The target was ribonuclease HII from Syntrophobacter fumaroxidans.

Target sequence: MGRKPVEALAMDMLHFEKQAYRQGFQLVAGIDEVGRGPLAGPVVAAAVVVPAGVRLPGVADSKKLSAGQRESCCEDILSCGCDVGIGRVEPSEIDRVNILQATFQAMIAAVAGLKTPPHCLLIDGPYELPLFIAQKGIPQGDAKSLSIAAASIVAKVHRDRLMCEYHLKYPVYGFDRNKGYGTARHLDALRRYGPCPIHRLSFGGVRASEGEGLETAAGRQSSEGKKGRRPRG

Starting minibinder sequence: MSREELERETRRLMWRIYRLMRELQEADPPELLGEAFDIALELYDKFKAGERNFFEELKRRFDDVLERFERLR

Structure prediction before any mutation:
Amino acid sequence: MGRKPVEALAMDMLHFEKQAYRQGFQLVAGIDEVGRGPLAGPVVAAAVVVPAGVRLPGVADSKKLSAGQRESCCEDILSCGCDVGIGRVEPSEIDRVNILQATFQAMIAAVAGLKTPPHCLLIDGPYELPLFIAQKGIPQGDAKSLSIAAASIVAKVHRDRLMCEYHLKYPVYGFDRNKGYGTARHLDALRRYGPCPIHRLSFGGVRASEGEGLETAAGRQSSEGKKGRRPRG
Amino acid sequence: MSREELERETRRLMWRIYRLMRELQEADPPELLGEAFDIALELYDKFKAGERNFFEELKRRFDDVLERFERLR
């Protein structure tokens, strides 16, 4: 009897989706982003439409998931008939516009990546996107909405994989563990080696490190320091 | 164009822009992503503000972005 709030929350994970269904919306997308805070790497957003009748029990417990469980839940989401879109915005664009606008761009790209345009958006946090689609911002929505929780998992798994790939290219910063967040070890590496190509140069923690490198900028201009990037696209 | 027609055309153009932005996420130069978003945001803001004479100019700006993107492919 004493655990009713937790049990009620788990049972209510479709509350907002059911509200949208009752208002006549058939395709309801949950949206979440990851990577606003890191000093390096893209911001990533996901949009997920969970079909009616589809159950994703591990997703409802998303806050308790280990990395391996999160990967497994992501595979379930991608294989269960959900419509999924993913958007990301790179550090250079984040630097050009700012992190808030880049987050909007990522969320919009995620929505636009859905196979079928949604009728209603449930967005984690107090965001309103510039779209002519009915939408509701839900604070802590990943704990309250199954579709937002699913989007949270997809975005996190996708971004973590990207950061592990970047770790192979730029191993001194510890991206495989810190995912670009400003841990003490990441900041120490920034002081020693300066920023790499995926660092967000507009972020204060990154700009502060540019004049403190123990190595000269010229000493770190090897081909391994380049992203191997020619014209993209 | 009536107000209802303007909304429909603005919505359609914004959706075309947002679809292109998915392809632009990895484009070089990344400025095309930002230009596309700026156009869509201006379409949205001008429509919501009640303006009536914005659509053709913003459509021309998007056509320029699209042409420049096609030259990069």

All structures and binding effects described here were predicted by computation, and none was measured.

Trial 1 made the change M14R in the binder's first helix, where Met14 lay against target Phe132. When it was modeled, the complex was severely destabilized, and the starting design remained the template. The variant could not be placed reliably on the target, possibly because a charged side chain was poorly tolerated at this hydrophobic contact.

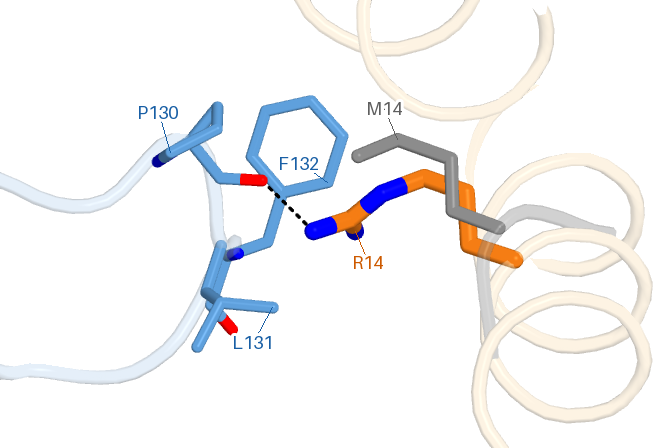
M14R with target Pro130, Leu131 and Phe132, showing the old side chain in gray, the new one in orange and target residues in blue. Each close-up shows one of several predicted models, with close polar atoms joined by dashes; a bond that most other predictions lack is treated as absent in the text.

Trial 2 introduced Q25D at the end of the first helix, where Gln25 rested on target Gly87 and hydrogen-bonded to the backbone of Arg88. Binding was expected to decrease relative to the template, and the change was dropped. The binder shifted, Asp25 only grazed target Lys227, and binder Met21 left target Gln105. Aspartate, which is shorter and has no side-chain hydrogen-bond donor, probably could not replace the amide.

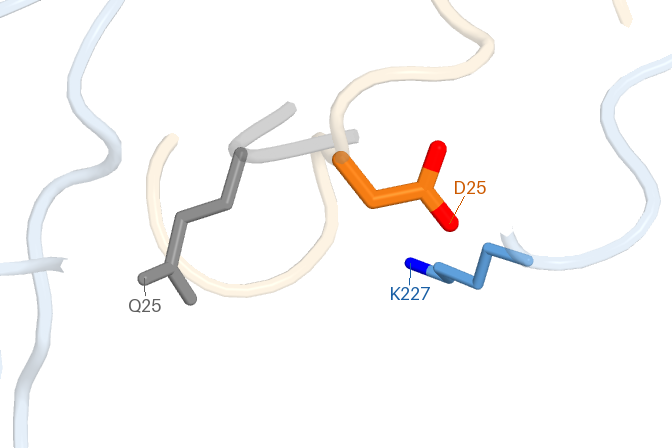
Q25D with target Lys227, the old binder superimposed on the new pose.

Trial 3 tested R22H in the first helix, where Arg22 touched target Gly113 and hydrogen-bonded to its backbone. The predicted verdict was a gain, and this variant became the template. His22 bonded to the backbone of target Ala109 and lay against Ala112 and Gly113, while binder Met21 reached target Ile108 and binder Gln25 bonded to the backbone of target Ile86. The compact ring may have let the helix settle closer to these small residues.

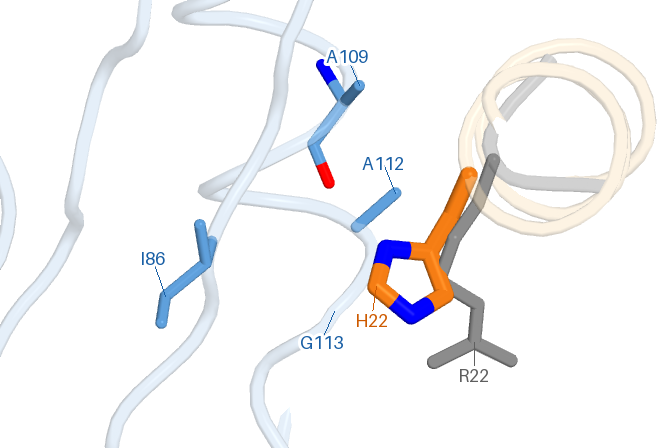
R22H with target Ile86, Ala109, Ala112 and Gly113.

Trial 4 made the change Y18R in the first helix, where Tyr18 contacted target Ile108 and Leu131 and hydrogen-bonded to the backbone of Pro130. The model suggested far lower affinity, so the template was kept. Arg18 touched target Ile108, Ala112 and Leu131 but lacked the backbone bond, and binder Trp15 and Arg19 lost some of their contacts. Gains elsewhere apparently could not offset placing a charge in a nonpolar patch.

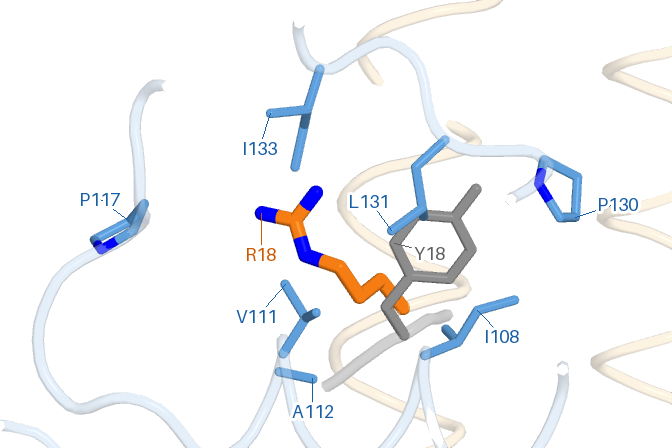
Y18R with target residues including Ile108, Ala112, Pro130 and Leu131.

Trial 5 introduced R19E at the next position, where Arg19 rested on target Ala112 and hydrogen-bonded to the backbones of Ala112 and Leu114. Computed affinity was roughly maintained, and the change was not adopted. Glu19 only brushed target Ala112, which suggested that the arginine's bonds contributed little overall.

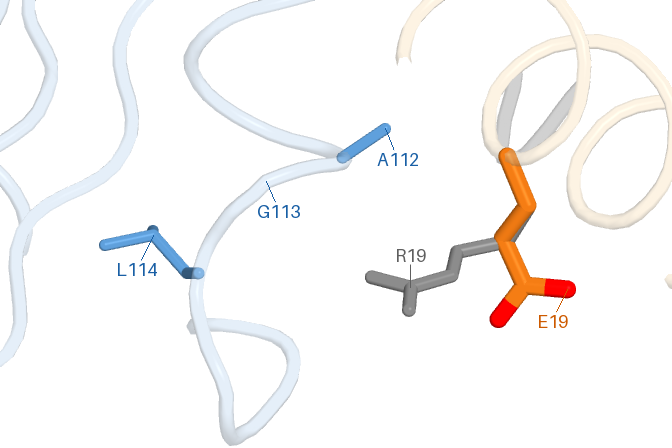
R19E with target Ala112, Gly113 and Leu114.

Trial 6 tested F37Y in the second helix, where Phe37 lay against target Gln105 and Ile108. The change was of interest because it improved predicted binding, and it joined R22H in the template. Tyr37 preserved that packing and added a hydrogen bond to target Gln101. The benefit likely came from a hydroxyl that found a polar partner without sacrificing the ring's fit.

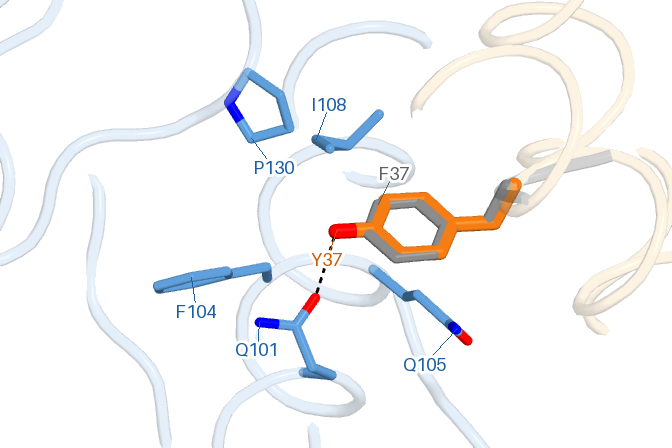
F37Y with target Gln101, Phe104, Gln105, Ile108 and Pro130.

Trial 7 made the change G34N in the second helix, where the Gly34 backbone hydrogen-bonded to target Arg96. The modeled complex was destabilized, and glycine was retained. Asn34 bonded to target Glu93 and touched Arg96, but binder Met21, Leu33 and Tyr37 lost their respective contacts with target Ile108, Gln105 and Gln101. The added side chain may have prevented a close approach.

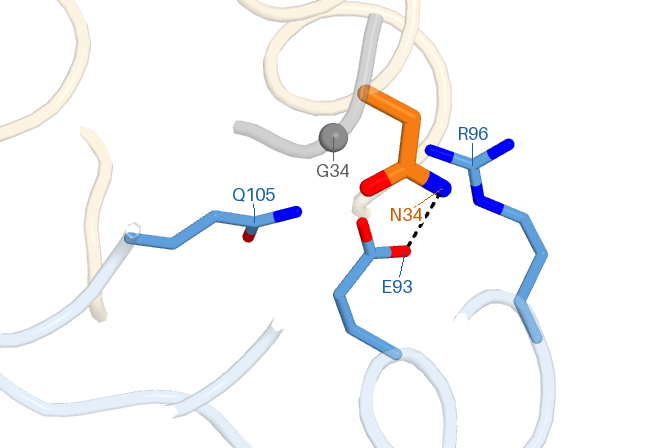
G34N with target Glu93, Arg96 and Gln105.

Trial 8 repeated Y18R on the template containing Tyr37, in which Tyr18 still met target Ile108, Leu131 and the Pro130 backbone. Binding was expected to decrease, and the change was discarded. Arg18 touched target Ala112 and Leu131, but binder Trp15 lost its packing on target Val111, Ala112 and Pro117. Despite new contacts elsewhere, arginine again seemed to disturb a hydrophobic cluster that tyrosine supported.

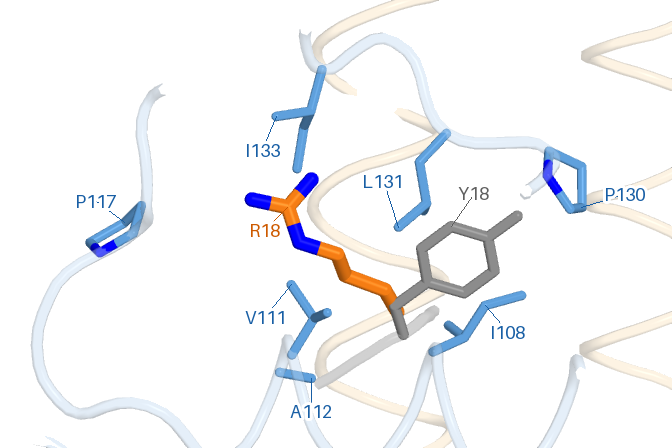
Y18R with target residues including Val111, Ala112, Pro117 and Leu131.

Trial 9 introduced K48R in the second helix, where Lys48 made only glancing contact with target Phe132. The computed verdict was neutral, and the template stood. Arg48 scarcely reached target Glu128, consistent with a peripheral position. A hydrogen bond in the template from binder His22 to the target Ile86 backbone disappeared without evident cost.

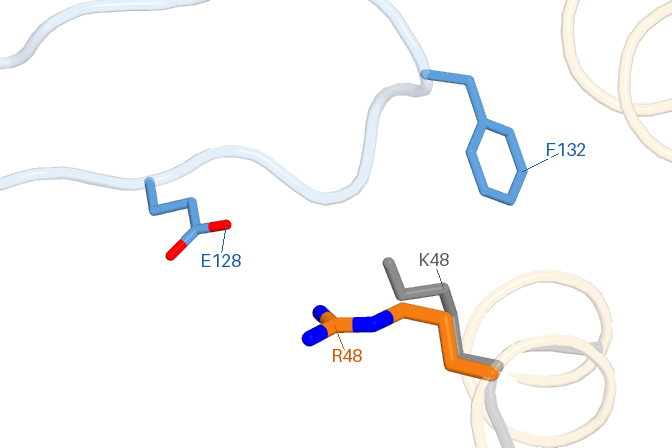
K48R with target Glu128 and Phe132.

Trial 10 tested P30A near the start of the second helix, where Pro30 skimmed target Glu90 and Ser92. The model put affinity lower than before, so proline stayed. Ala30 lightly touched target Ser92 and Glu93, while binder Met21, His22 and Leu33 lost contacts. The local contacts did not explain the result, although proline's rigidity may have helped position the helices.

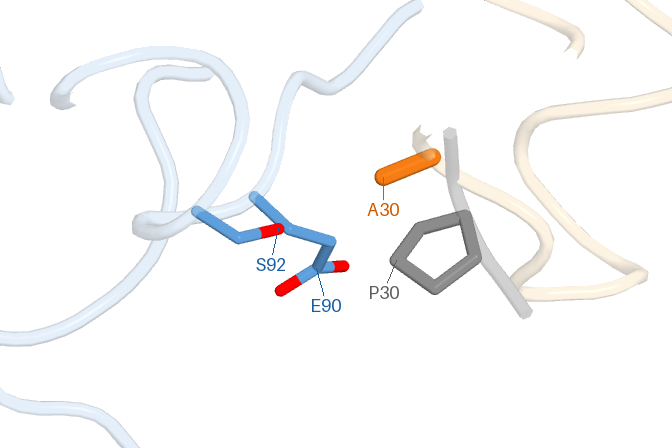
P30A with target Glu90 and Ser92.

Trial 11 made the change Y37H, replacing the tyrosine that bonded to target Gln101 and rested on Gln105 and Ile108. Predicted affinity decreased with the template as reference, and Tyr37 was kept. His37 touched and hydrogen-bonded to target Gln105 but missed Gln101 and Ile108, and binder Leu33 also left target Gln105. The smaller, more polar ring probably could not cover the surface that phenylalanine and tyrosine both reached.

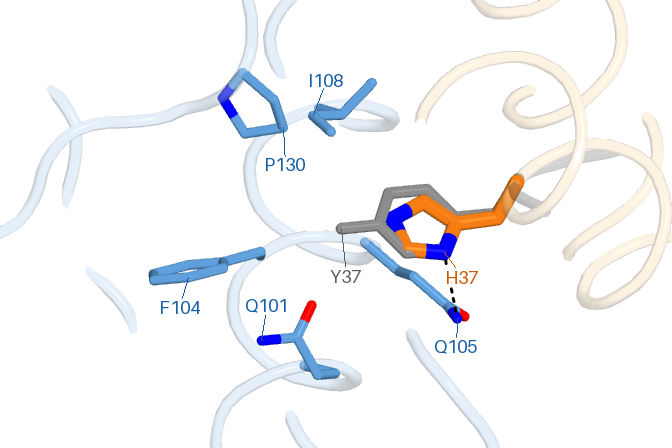
Y37H with target Gln101, Phe104, Gln105, Ile108 and Pro130.

Trial 12 introduced F47Q in the second helix, where Phe47 contacted target Phe132. The change was notable for leaving predicted binding about level, and it was not carried forward. Gln47 still lay against target Phe132, so this contact apparently did not require an aromatic side chain from the binder.

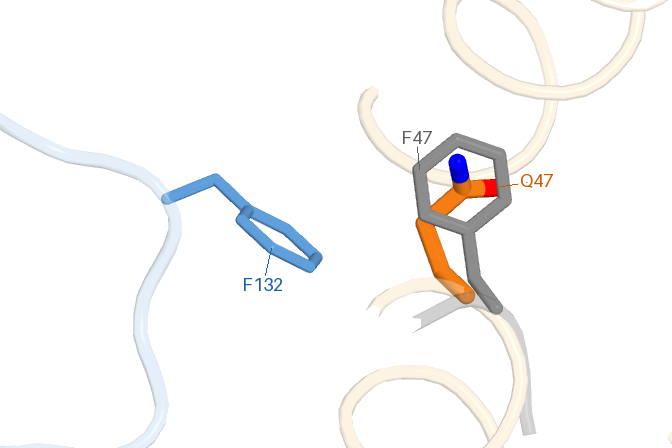
F47Q with target Phe132.

Trial 13 tested W15F in the first helix, where Trp15 covered target Val111, Ala112 and Pro117. When it was modeled, the complex became less stable, and tryptophan was retained. Phe15 reached only target Pro117, and binder His22 lost its bond to target Ile86. The larger indole was probably needed to span this nonpolar patch.

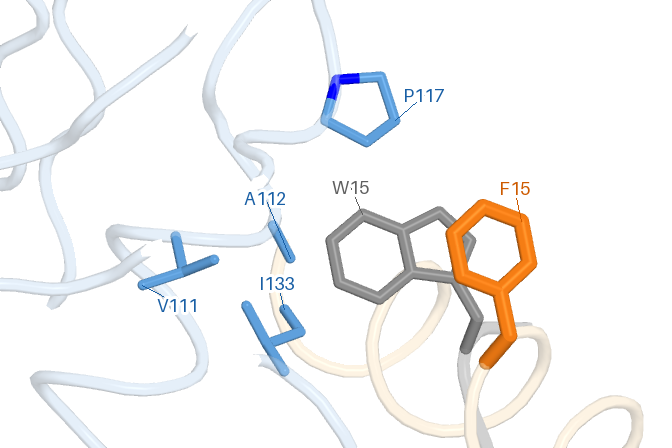
W15F with target Val111, Ala112, Pro117 and Ile133.

Trial 14 made the change R11E in the first helix, where Arg11 lay along target Phe132 and hydrogen-bonded to its backbone. Binding was expected to stay roughly level, and the template was unchanged. Glu11 kept the packing without the bond, suggesting that neither that bond nor the positive charge was essential.

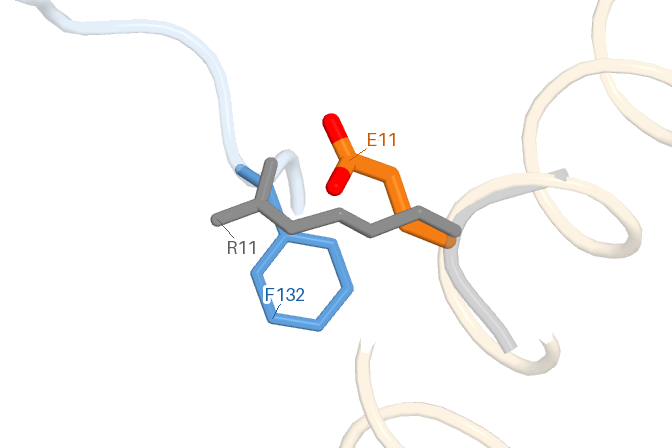
R11E with target Phe132.

Trial 15 introduced D38Y in the second helix, where Asp38 formed a salt bridge with target Arg96. The predicted verdict was a loss, and the change was rejected. Tyr38 instead met target Val97, binder Gly34 lost its bond to target Arg96, and binder His22 and Leu33 also lost contacts. Removal of the charge pair, the added bulk or both were likely responsible.

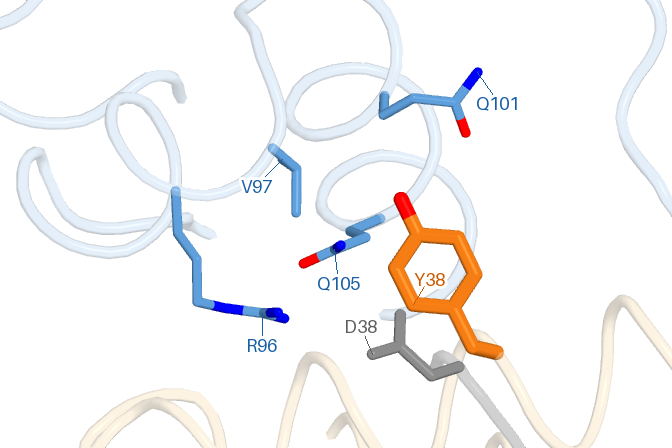
D38Y with target Arg96, Val97, Gln101 and Gln105.

The best design carried R22H and F37Y. It was predicted to bind far better than the starting design, and its interface was modeled with confidence.

Final sequence: MSREELERETRRLMWRIYRLMHELQEADPPELLGEAYDIALELYDKFKAGERNFFEELKRRFDDVLERFERLR

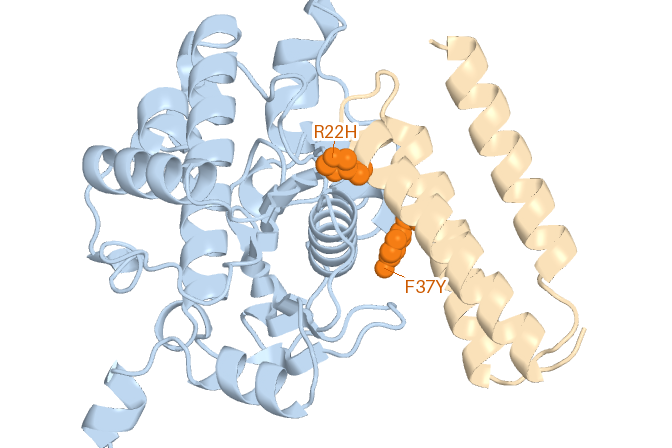
The final complex, with the target in pale blue, the binder in pale orange and the side chains changed by R22H and F37Y as orange spheres.

Overall, the predictions favored a binder that covered the target's nonpolar surface with large hydrophobic side chains. Binder Met14 lay on target Phe132, binder Trp15 spanned target Val111, Ala112 and Pro117, and binder Tyr18 joined target Ile108, Leu131 and the Pro130 backbone. Beside this core, they favored a compact histidine at binder position 22 and a tyrosine at position 37 that both packed against target Ile108 and bonded to Gln101. The preferred polar anchors were binder Gln25, facing the target backbone around Gly87, and binder Asp38, paired with target Arg96.

The predictions disfavored arginine at binder positions 14 and 18, smaller rings at 15 and 37, aspartate at 25 and tyrosine at 38. They also supported keeping binder Pro30 and Gly34, whose replacement disturbed contacts elsewhere. Binder positions 11, 19, 47 and 48 tolerated the substitutions tried and appeared the most open to variation.